The target is a cupin from Polynucleobacter.

Target sequence: MKQDLFLKTLKESGYPEPVEVQQPANGHLDQHTHPFVVQALVLEGYIEIIIANTSQKYQVGDVFHLGFEQLHSERYGPQGVKYLASRKQLND

Starting nanobody, numbered sequentially along its chain: QVQLQESGGGLVQAGGSLRLSCVASGRTDIISRMVWFRQAPGKERKFVAAIKGGRTYYAESVKGRFTISRDNAKNTVHLQMNSLKPEDTAVYYCHSGDDSGRDQYWGKGTQVTVSS

Backbone model:
């Protein structure tokens, strides 16, 4: 997905302006959660998202989604990863 | 830099109640949210309840039965579990972390067993 289409999709879905996130080469984050829903577009490198022992790899142009307080871990490729992340707060 | 310690688990009959506590120590000034997870035997660890900034969030399976609350003066979070069912049997874990995922803290868990 191109970045301009991604930004348009976020706006149409009520997602806030994304922020750029960069993670180090061959790095990782252990199992954790976030208090928000995520939509993210990969710009450089790749990220693996591990949920319930299932790994999914996201490369340049791929979009990934994480649910509210969804338990996951992350691994990054040999060039790290750079992605645009939109983080939407849940309302009651 | 932060240690989380759960307590209050035990054996209880179905329909009963338990109150879990999670005490935070160390750099507690950086803790903005506290989360309860549980792991039943042979299953993945699953979200139960969270508290952040006075807002509370619950998994659908526990809404109306469980109540999360926070005592900031004691750096303690509680999970009041009422109307317990055998399917609530699990190890309950306390979790906290920042929005980036870089500062993540887990307790060692407390066992809850609900007998039929």

All structures and binding outcomes described here are computational predictions, and none comes from an assay.

## Trial 1: R33G/Y57R

The binding outlook for R33G/Y57R is likely negative relative to the starting design. In the binder's CDR1, Arg33 hydrogen-bonds to target Thr33, rests against Pro35 and forms a salt bridge with Glu69, while Tyr57 in CDR2 lies against target Phe68. The variant yields no reliable model of the complex, and either lost side chain could be responsible.

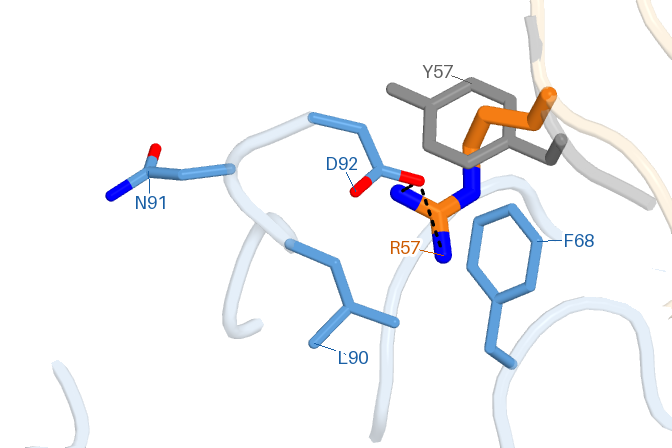
Y57R near target Phe68 and Leu90, with the old side chain in gray, the new one in orange and target residues in blue. These views use one predicted model apiece and draw its polar contacts as dashes; the text follows the consensus of the predictions, so the two can differ.

## Trial 2: K52R/Q104R

With K52R/Q104R, the predicted interaction with the target benefits. In CDR2, Arg52 keeps the lysine's contact with target Pro35 and adds a hydrogen bond to Gln89. In CDR3, Arg104 retains target His32 and also reaches Asp30. Binder Val35 additionally meets target Glu69. Arginine's reach and broad guanidinium group may help at either position, and the pair becomes the current lead.

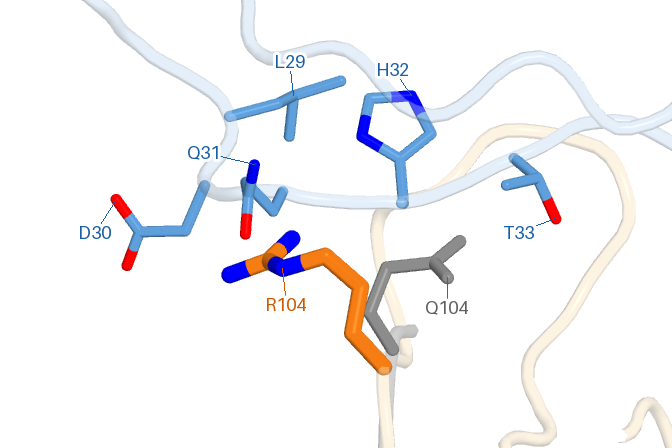
Q104R beside target Asp30 and His32.

## Trial 3: Y57L

Seemingly, the Y57L variant's predicted affinity is far lower than that of the current lead. Binder Tyr57 lies against target Phe68 and Leu90, and with leucine the complex cannot be modelled with confidence. This lone mutation suggests that hydrophobicity is insufficient here and that a flat ring suits the patch.

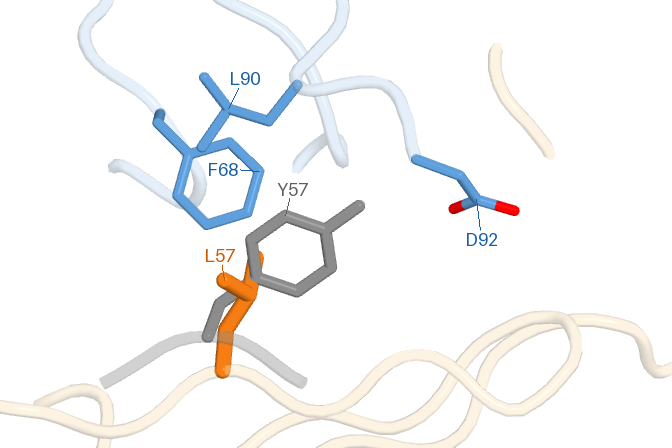
Y57L beside target Phe68 and Leu90.

## Trial 4: G101W/R102Y

With G101W/R102Y in place, predicted binding is much weaker than for the current lead. In CDR3, Gly101 only grazes target Leu29, His32 and His34, while Arg102 hydrogen-bonds to target Gln23. No dependable pose emerges. Tryptophan may crowd the loop, or tyrosine may fail to replace the arginine's bond.

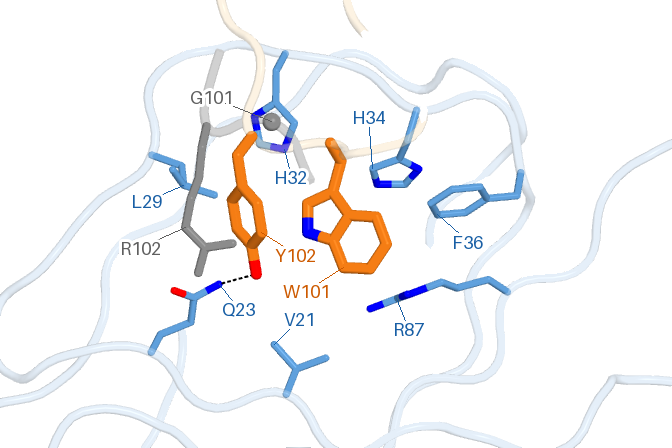
G101W/R102Y near target Gln23, Leu29, His32 and His34.

## Trial 5: R52M/R104G

R52M/R104G is predicted to be a strongly affinity-reducing change, and the variant has no trustworthy placement on the target. Methionine cannot reproduce the hydrogen bond from binder Arg52 to target Gln89, and glycine removes the side chain that meets target Asp30 and His32. Both losses plausibly contribute.

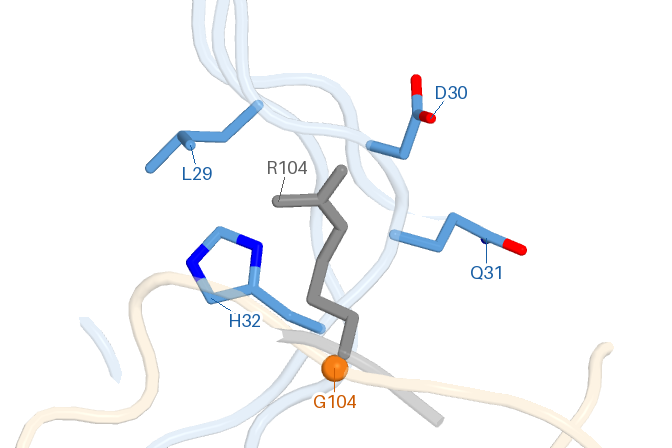
R104G beside target Asp30 and His32.

## Trial 6: S100T

Computed binding strength for S100T seems level with the current lead. Serine and threonine at this CDR3 position both only skim target Leu29, His32 and His34, so the added methyl group apparently finds little to engage. The lead keeps Ser100.

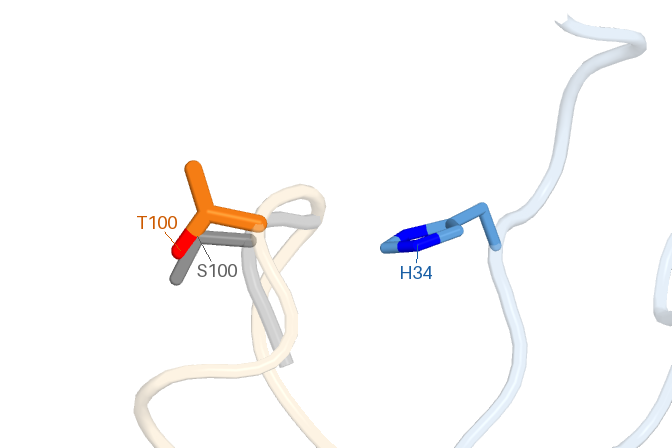
S100T near target His34.

## Trial 7: R52Q/R104Q

The binding outlook for R52Q/R104Q is likely negative against the current lead. Binder Gln52 still touches target Pro35 but loses the bond to Gln89, and Gln104 keeps target His32 but loses Asp30. These are the contacts the arginines added in trial 2, which suggests that the shorter, neutral glutamine falls short at one or both positions.

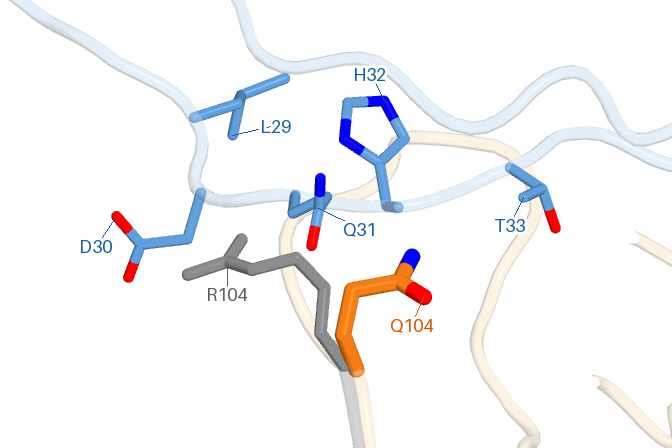
R104Q beside target Asp30 and His32.

## Trial 8: Y57L/D99E

With Y57L/D99E, the predicted interaction suffers greatly. In the current lead, Asp99 of CDR3 hydrogen-bonds through its backbone to target His34 and nestles against Pro35 and Phe36. The variant's binding mode is unresolved. Because Y57L alone already causes a large drop, the trial says little about glutamate at position 99.

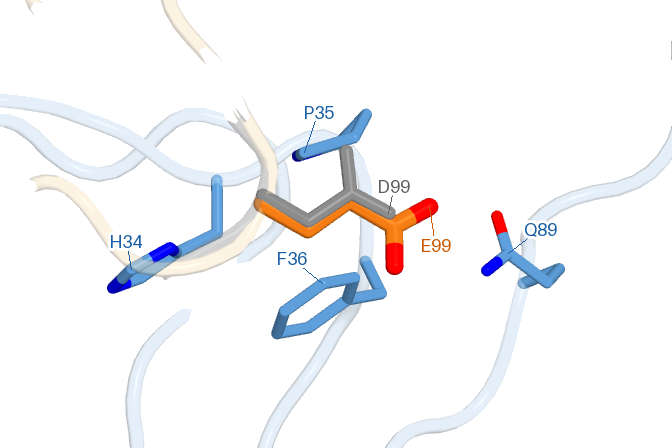
D99E beside target His34, Pro35 and Phe36.

## Trial 9: R55Q/G101D

Seemingly, the R55Q/G101D variant's computed affinity is far below that of the current lead, and no convincing complex is found. Glutamine cannot keep the salt bridge between Arg55 of CDR2 and target Asp92. Aspartate, in turn, places a charge where binder Gly101 passes close to target Leu29, His32 and His34. Either could account for the result.

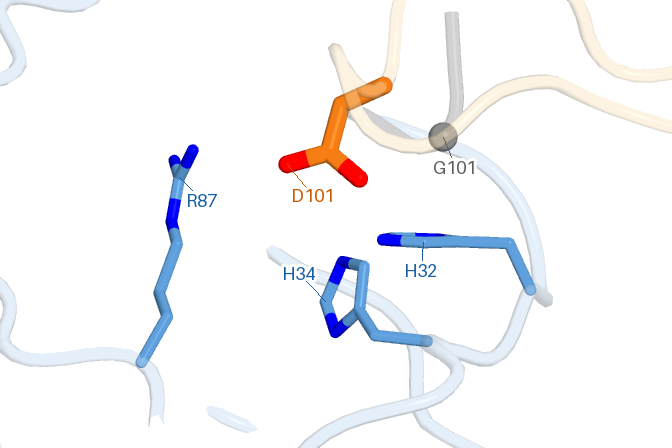
G101D near target His32, His34 and Arg87.

## Trial 10: R33Y/R52Q

With R33Y/R52Q in place, predicted binding is much weaker than for the current lead. The binder gives up both arginines that touch target Pro35, along with their polar links to Thr33, Glu69 and Gln89. The variant cannot be placed reliably, so a poor fit of the bulky tyrosine remains only a possibility.

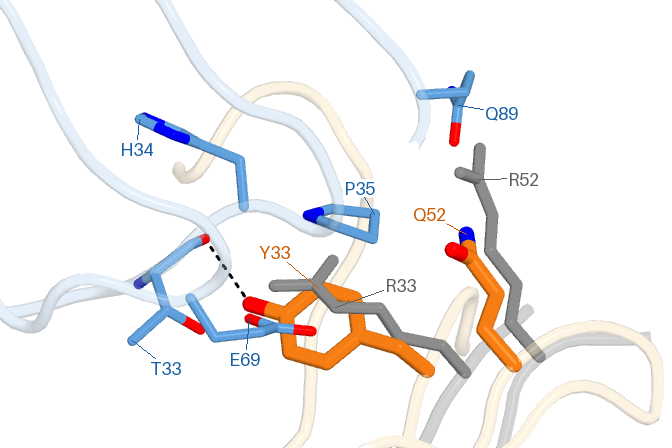
R33Y/R52Q near target Thr33, Pro35, Glu69 and Gln89.

## Trial 11: D99G/R104T

D99G/R104T is modelled as an affinity-reducing change. Binder Gly99 loses the backbone bond to target His34 and merely brushes Pro35 and Phe36, while Thr104 loses target Asp30 and hardly reaches His32. Binder Arg102 gains contact with target Leu29, but binder Val35 slips from Glu69. The smaller residues appear to loosen the fit of CDR3.

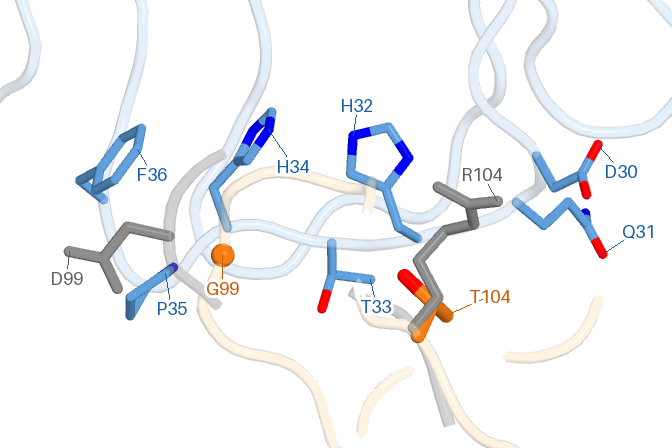
D99G/R104T along the target stretch from Asp30 to Phe36.

## Trial 12: R102G

Predicted binding strength for R102G seems far lower than for the current lead, with no well-defined pose. The mutation removes the side chain that hydrogen-bonds to target Gln23, and glycine may also make CDR3 more flexible. The loss of binder Arg102 could therefore be enough to explain trial 4.

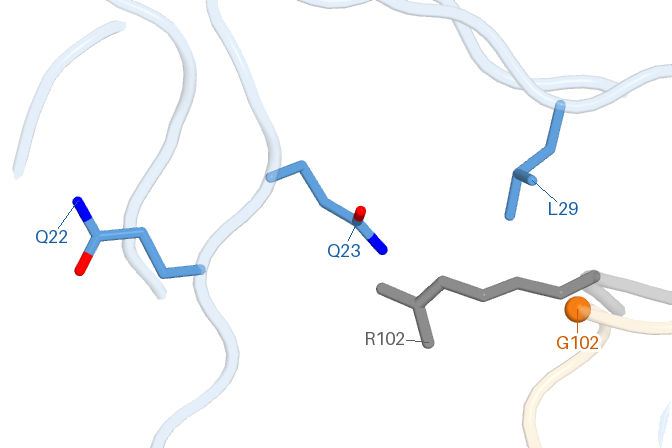
R102G near target Gln22, Gln23 and Leu29.

## Trial 13: A50K/D99I

The binding outlook for A50K/D99I is likely very negative against the current lead. Ala50 in CDR2 sits at the edge of target Glu69, where lysine offers a complementary charge but may lack room. Branched isoleucine may disturb the backbone bond from binder position 99 to target His34. Without a credible model of the complex, both explanations are tentative.

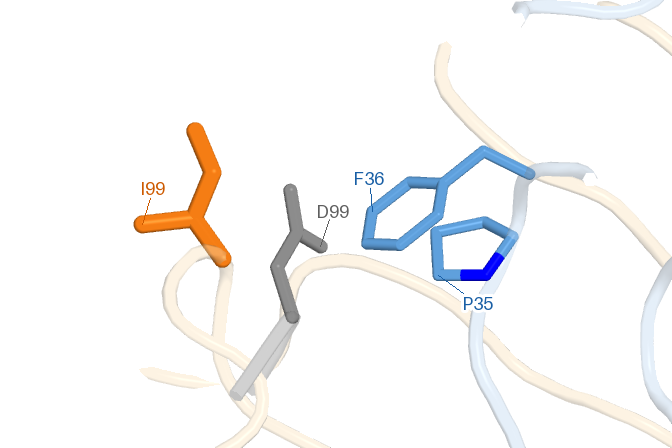
D99I near target Pro35 and Phe36, with the variant laid onto the earlier design's pose.

## Trial 14: R33H/Y57H

With R33H/Y57H, the predicted interaction benefits. Binder His33 gives up the arginine's bonds to target Thr33 and its salt bridge, but fits against His34, Pro35 and Glu69 and hydrogen-bonds to Glu69. Binder His57 preserves the contacts with target Phe68 and Leu90, consistent with a preference for a ring.

Elsewhere, binder Ala50 and His95 gain contact with target Glu69 and His32, respectively, while binder Asp99 loses target Pro35 and Arg104 loses Asp30. The compact histidine at position 33 may let the surfaces settle differently, although neither mutation is tested alone. The pair enters the current lead.

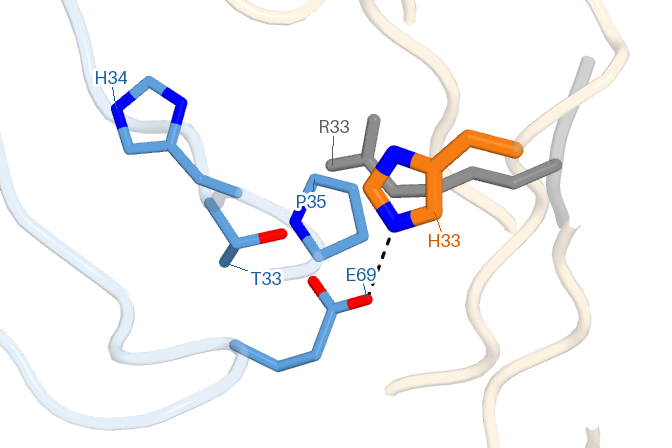
R33H among target Thr33, His34, Pro35 and Glu69.

## Trial 15: D103Y

Seemingly, the D103Y variant's predicted affinity is higher than that of the current lead. Neither residue at this CDR3 position touches the target consistently. Binder His95 gains contact with target Thr33, while binder His33 loses its close fit against Glu69 but keeps the hydrogen bond. The contacts do not explain the gain, which may reflect loop shape or the removal of a negative charge. Tyr103 is carried forward.

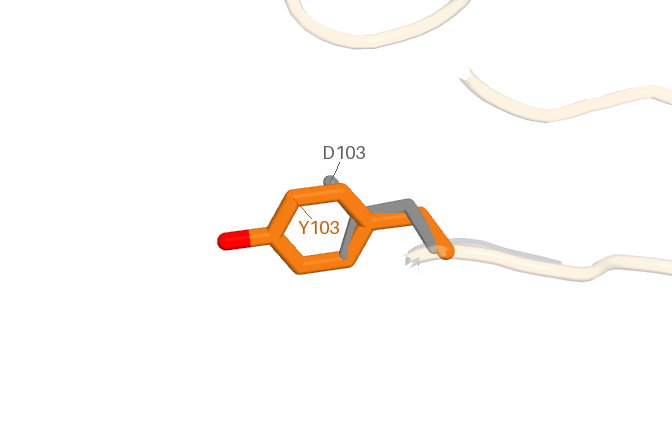
D103Y, with no target residue close enough to be drawn.

## Trial 16: V35N/R52N

With V35N/R52N in place, predicted binding is much weaker than for the current lead. In CDR1, Asn35 hydrogen-bonds to target Thr33 and Glu69, which valine only grazes. However, binder Asn52 keeps target Pro35 without reaching Gln89, and binder His33 loses both its contact with target His34 and its bond to Glu69. Asn35 may compete with His33 for the glutamate, so that its new bonds displace a more useful one.

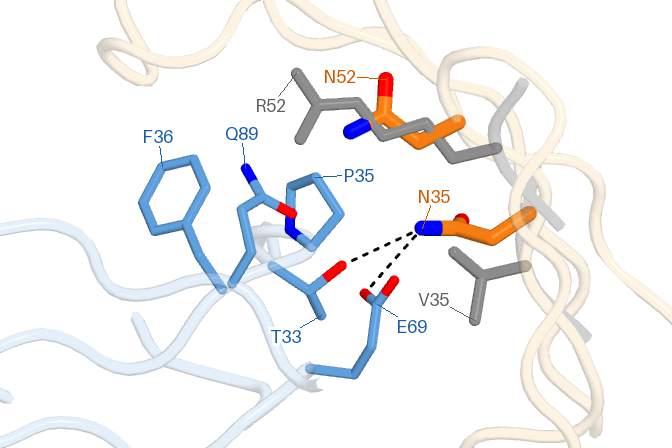
V35N/R52N near target Thr33, Pro35, Glu69 and Gln89.

## Trial 17: I31L/H57Y

I31L/H57Y is predicted to be an affinity-enhancing change. Position 31 in CDR1 makes no lasting target contact with either side chain, and the restored binder Tyr57 meets target Phe68 and Leu90 just as histidine does. The larger ring may cover this patch better, or leucine may act through the loop, but the contacts cannot decide. Both mutations join the current lead.

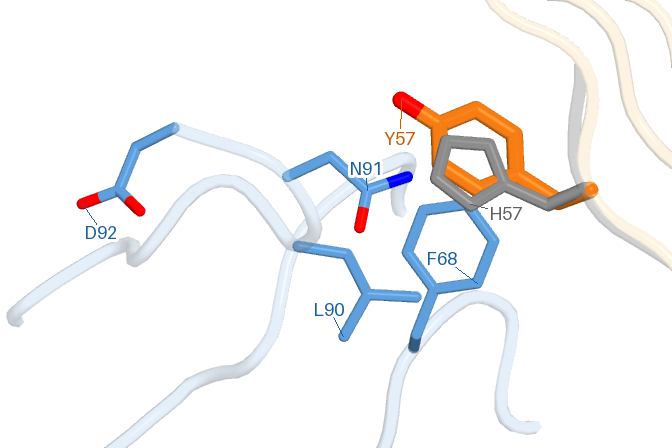
H57Y beside target Phe68 and Leu90.

## Trial 18: H95D/R104Q

Computed binding strength for H95D/R104Q seems far lower than for the current lead. In CDR3, His95 lies against target His32 and Thr33 and hydrogen-bonds to the Thr33 backbone, while Arg104 now meets target Leu29 and His32. The variant has no reliable pose. Exchanging a ring for a carboxylate and shortening the arginine probably undermines the hold on this target loop.

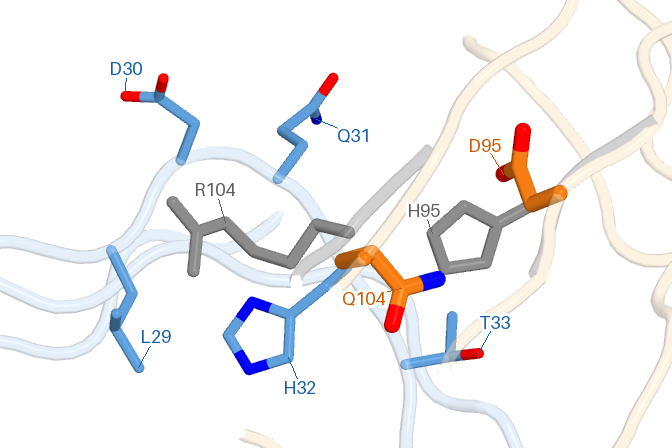
H95D/R104Q along the target stretch from Leu29 to Thr33, with the variant laid onto the earlier design's pose.

## Preferences of the target

The best design overall comes from trial 17 and carries I31L/R33H/K52R/D103Y/Q104R. It is predicted to bind far better than the starting nanobody, with a confidently modelled interface.

Final sequence: QVQLQESGGGLVQAGGSLRLSCVASGRTDILSHMVWFRQAPGKERKFVAAIRGGRTYYAESVKGRFTISRDNAKNTVHLQMNSLKPEDTAVYYCHSGDDSGRYRYWGKGTQVTVSS

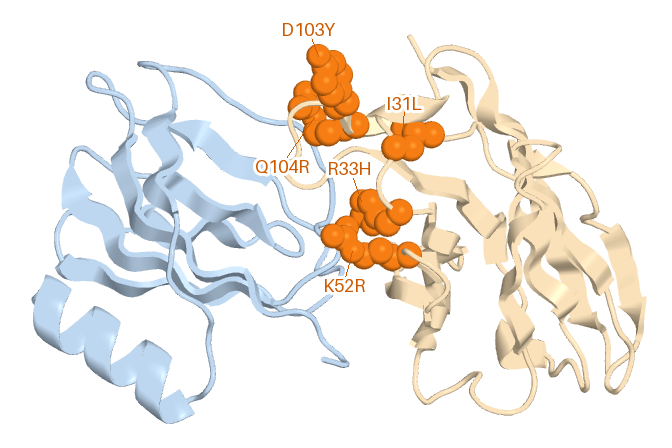
The final complex, with the target in pale blue, the binder in pale orange and side chains that differ from the start as orange spheres.

The predictions favor a binder that follows the target loop from Leu29 to Phe36 while also covering Phe68, Glu69 and Leu71. At binder position 33 they favor histidine, which fits against Thr33, His34 and Pro35 and hydrogen-bonds to Glu69. Binder His95 and Asp99 supply hydrogen bonds involving backbone atoms, to target Thr33 and His34, respectively. Position 57 suits an aromatic ring against target Phe68 and Leu90. Long arginines are favored at position 52, beside target Pro35, and at position 104, beside Leu29 and His32, although the evidence comes from paired mutations. The framework completes the interface: Phe37 and Trp106 meet target Leu71, Trp106 also bonds to the Gln31 backbone, and Phe47 and Glu44 meet target Glu69 and Ala52, respectively.

The clearest changes to avoid are leucine at binder position 57 and glycine at 102, each predicted to be very costly alone, even though Arg102 makes no steady contact in the final model. Paired mutations also caution against enlarging Ala50 or Gly101, making Val35 polar, or replacing Arg55, His95 or Asp99. Finally, the predictions favor tyrosine over aspartate at position 103, a preference that direct contact with the target does not explain.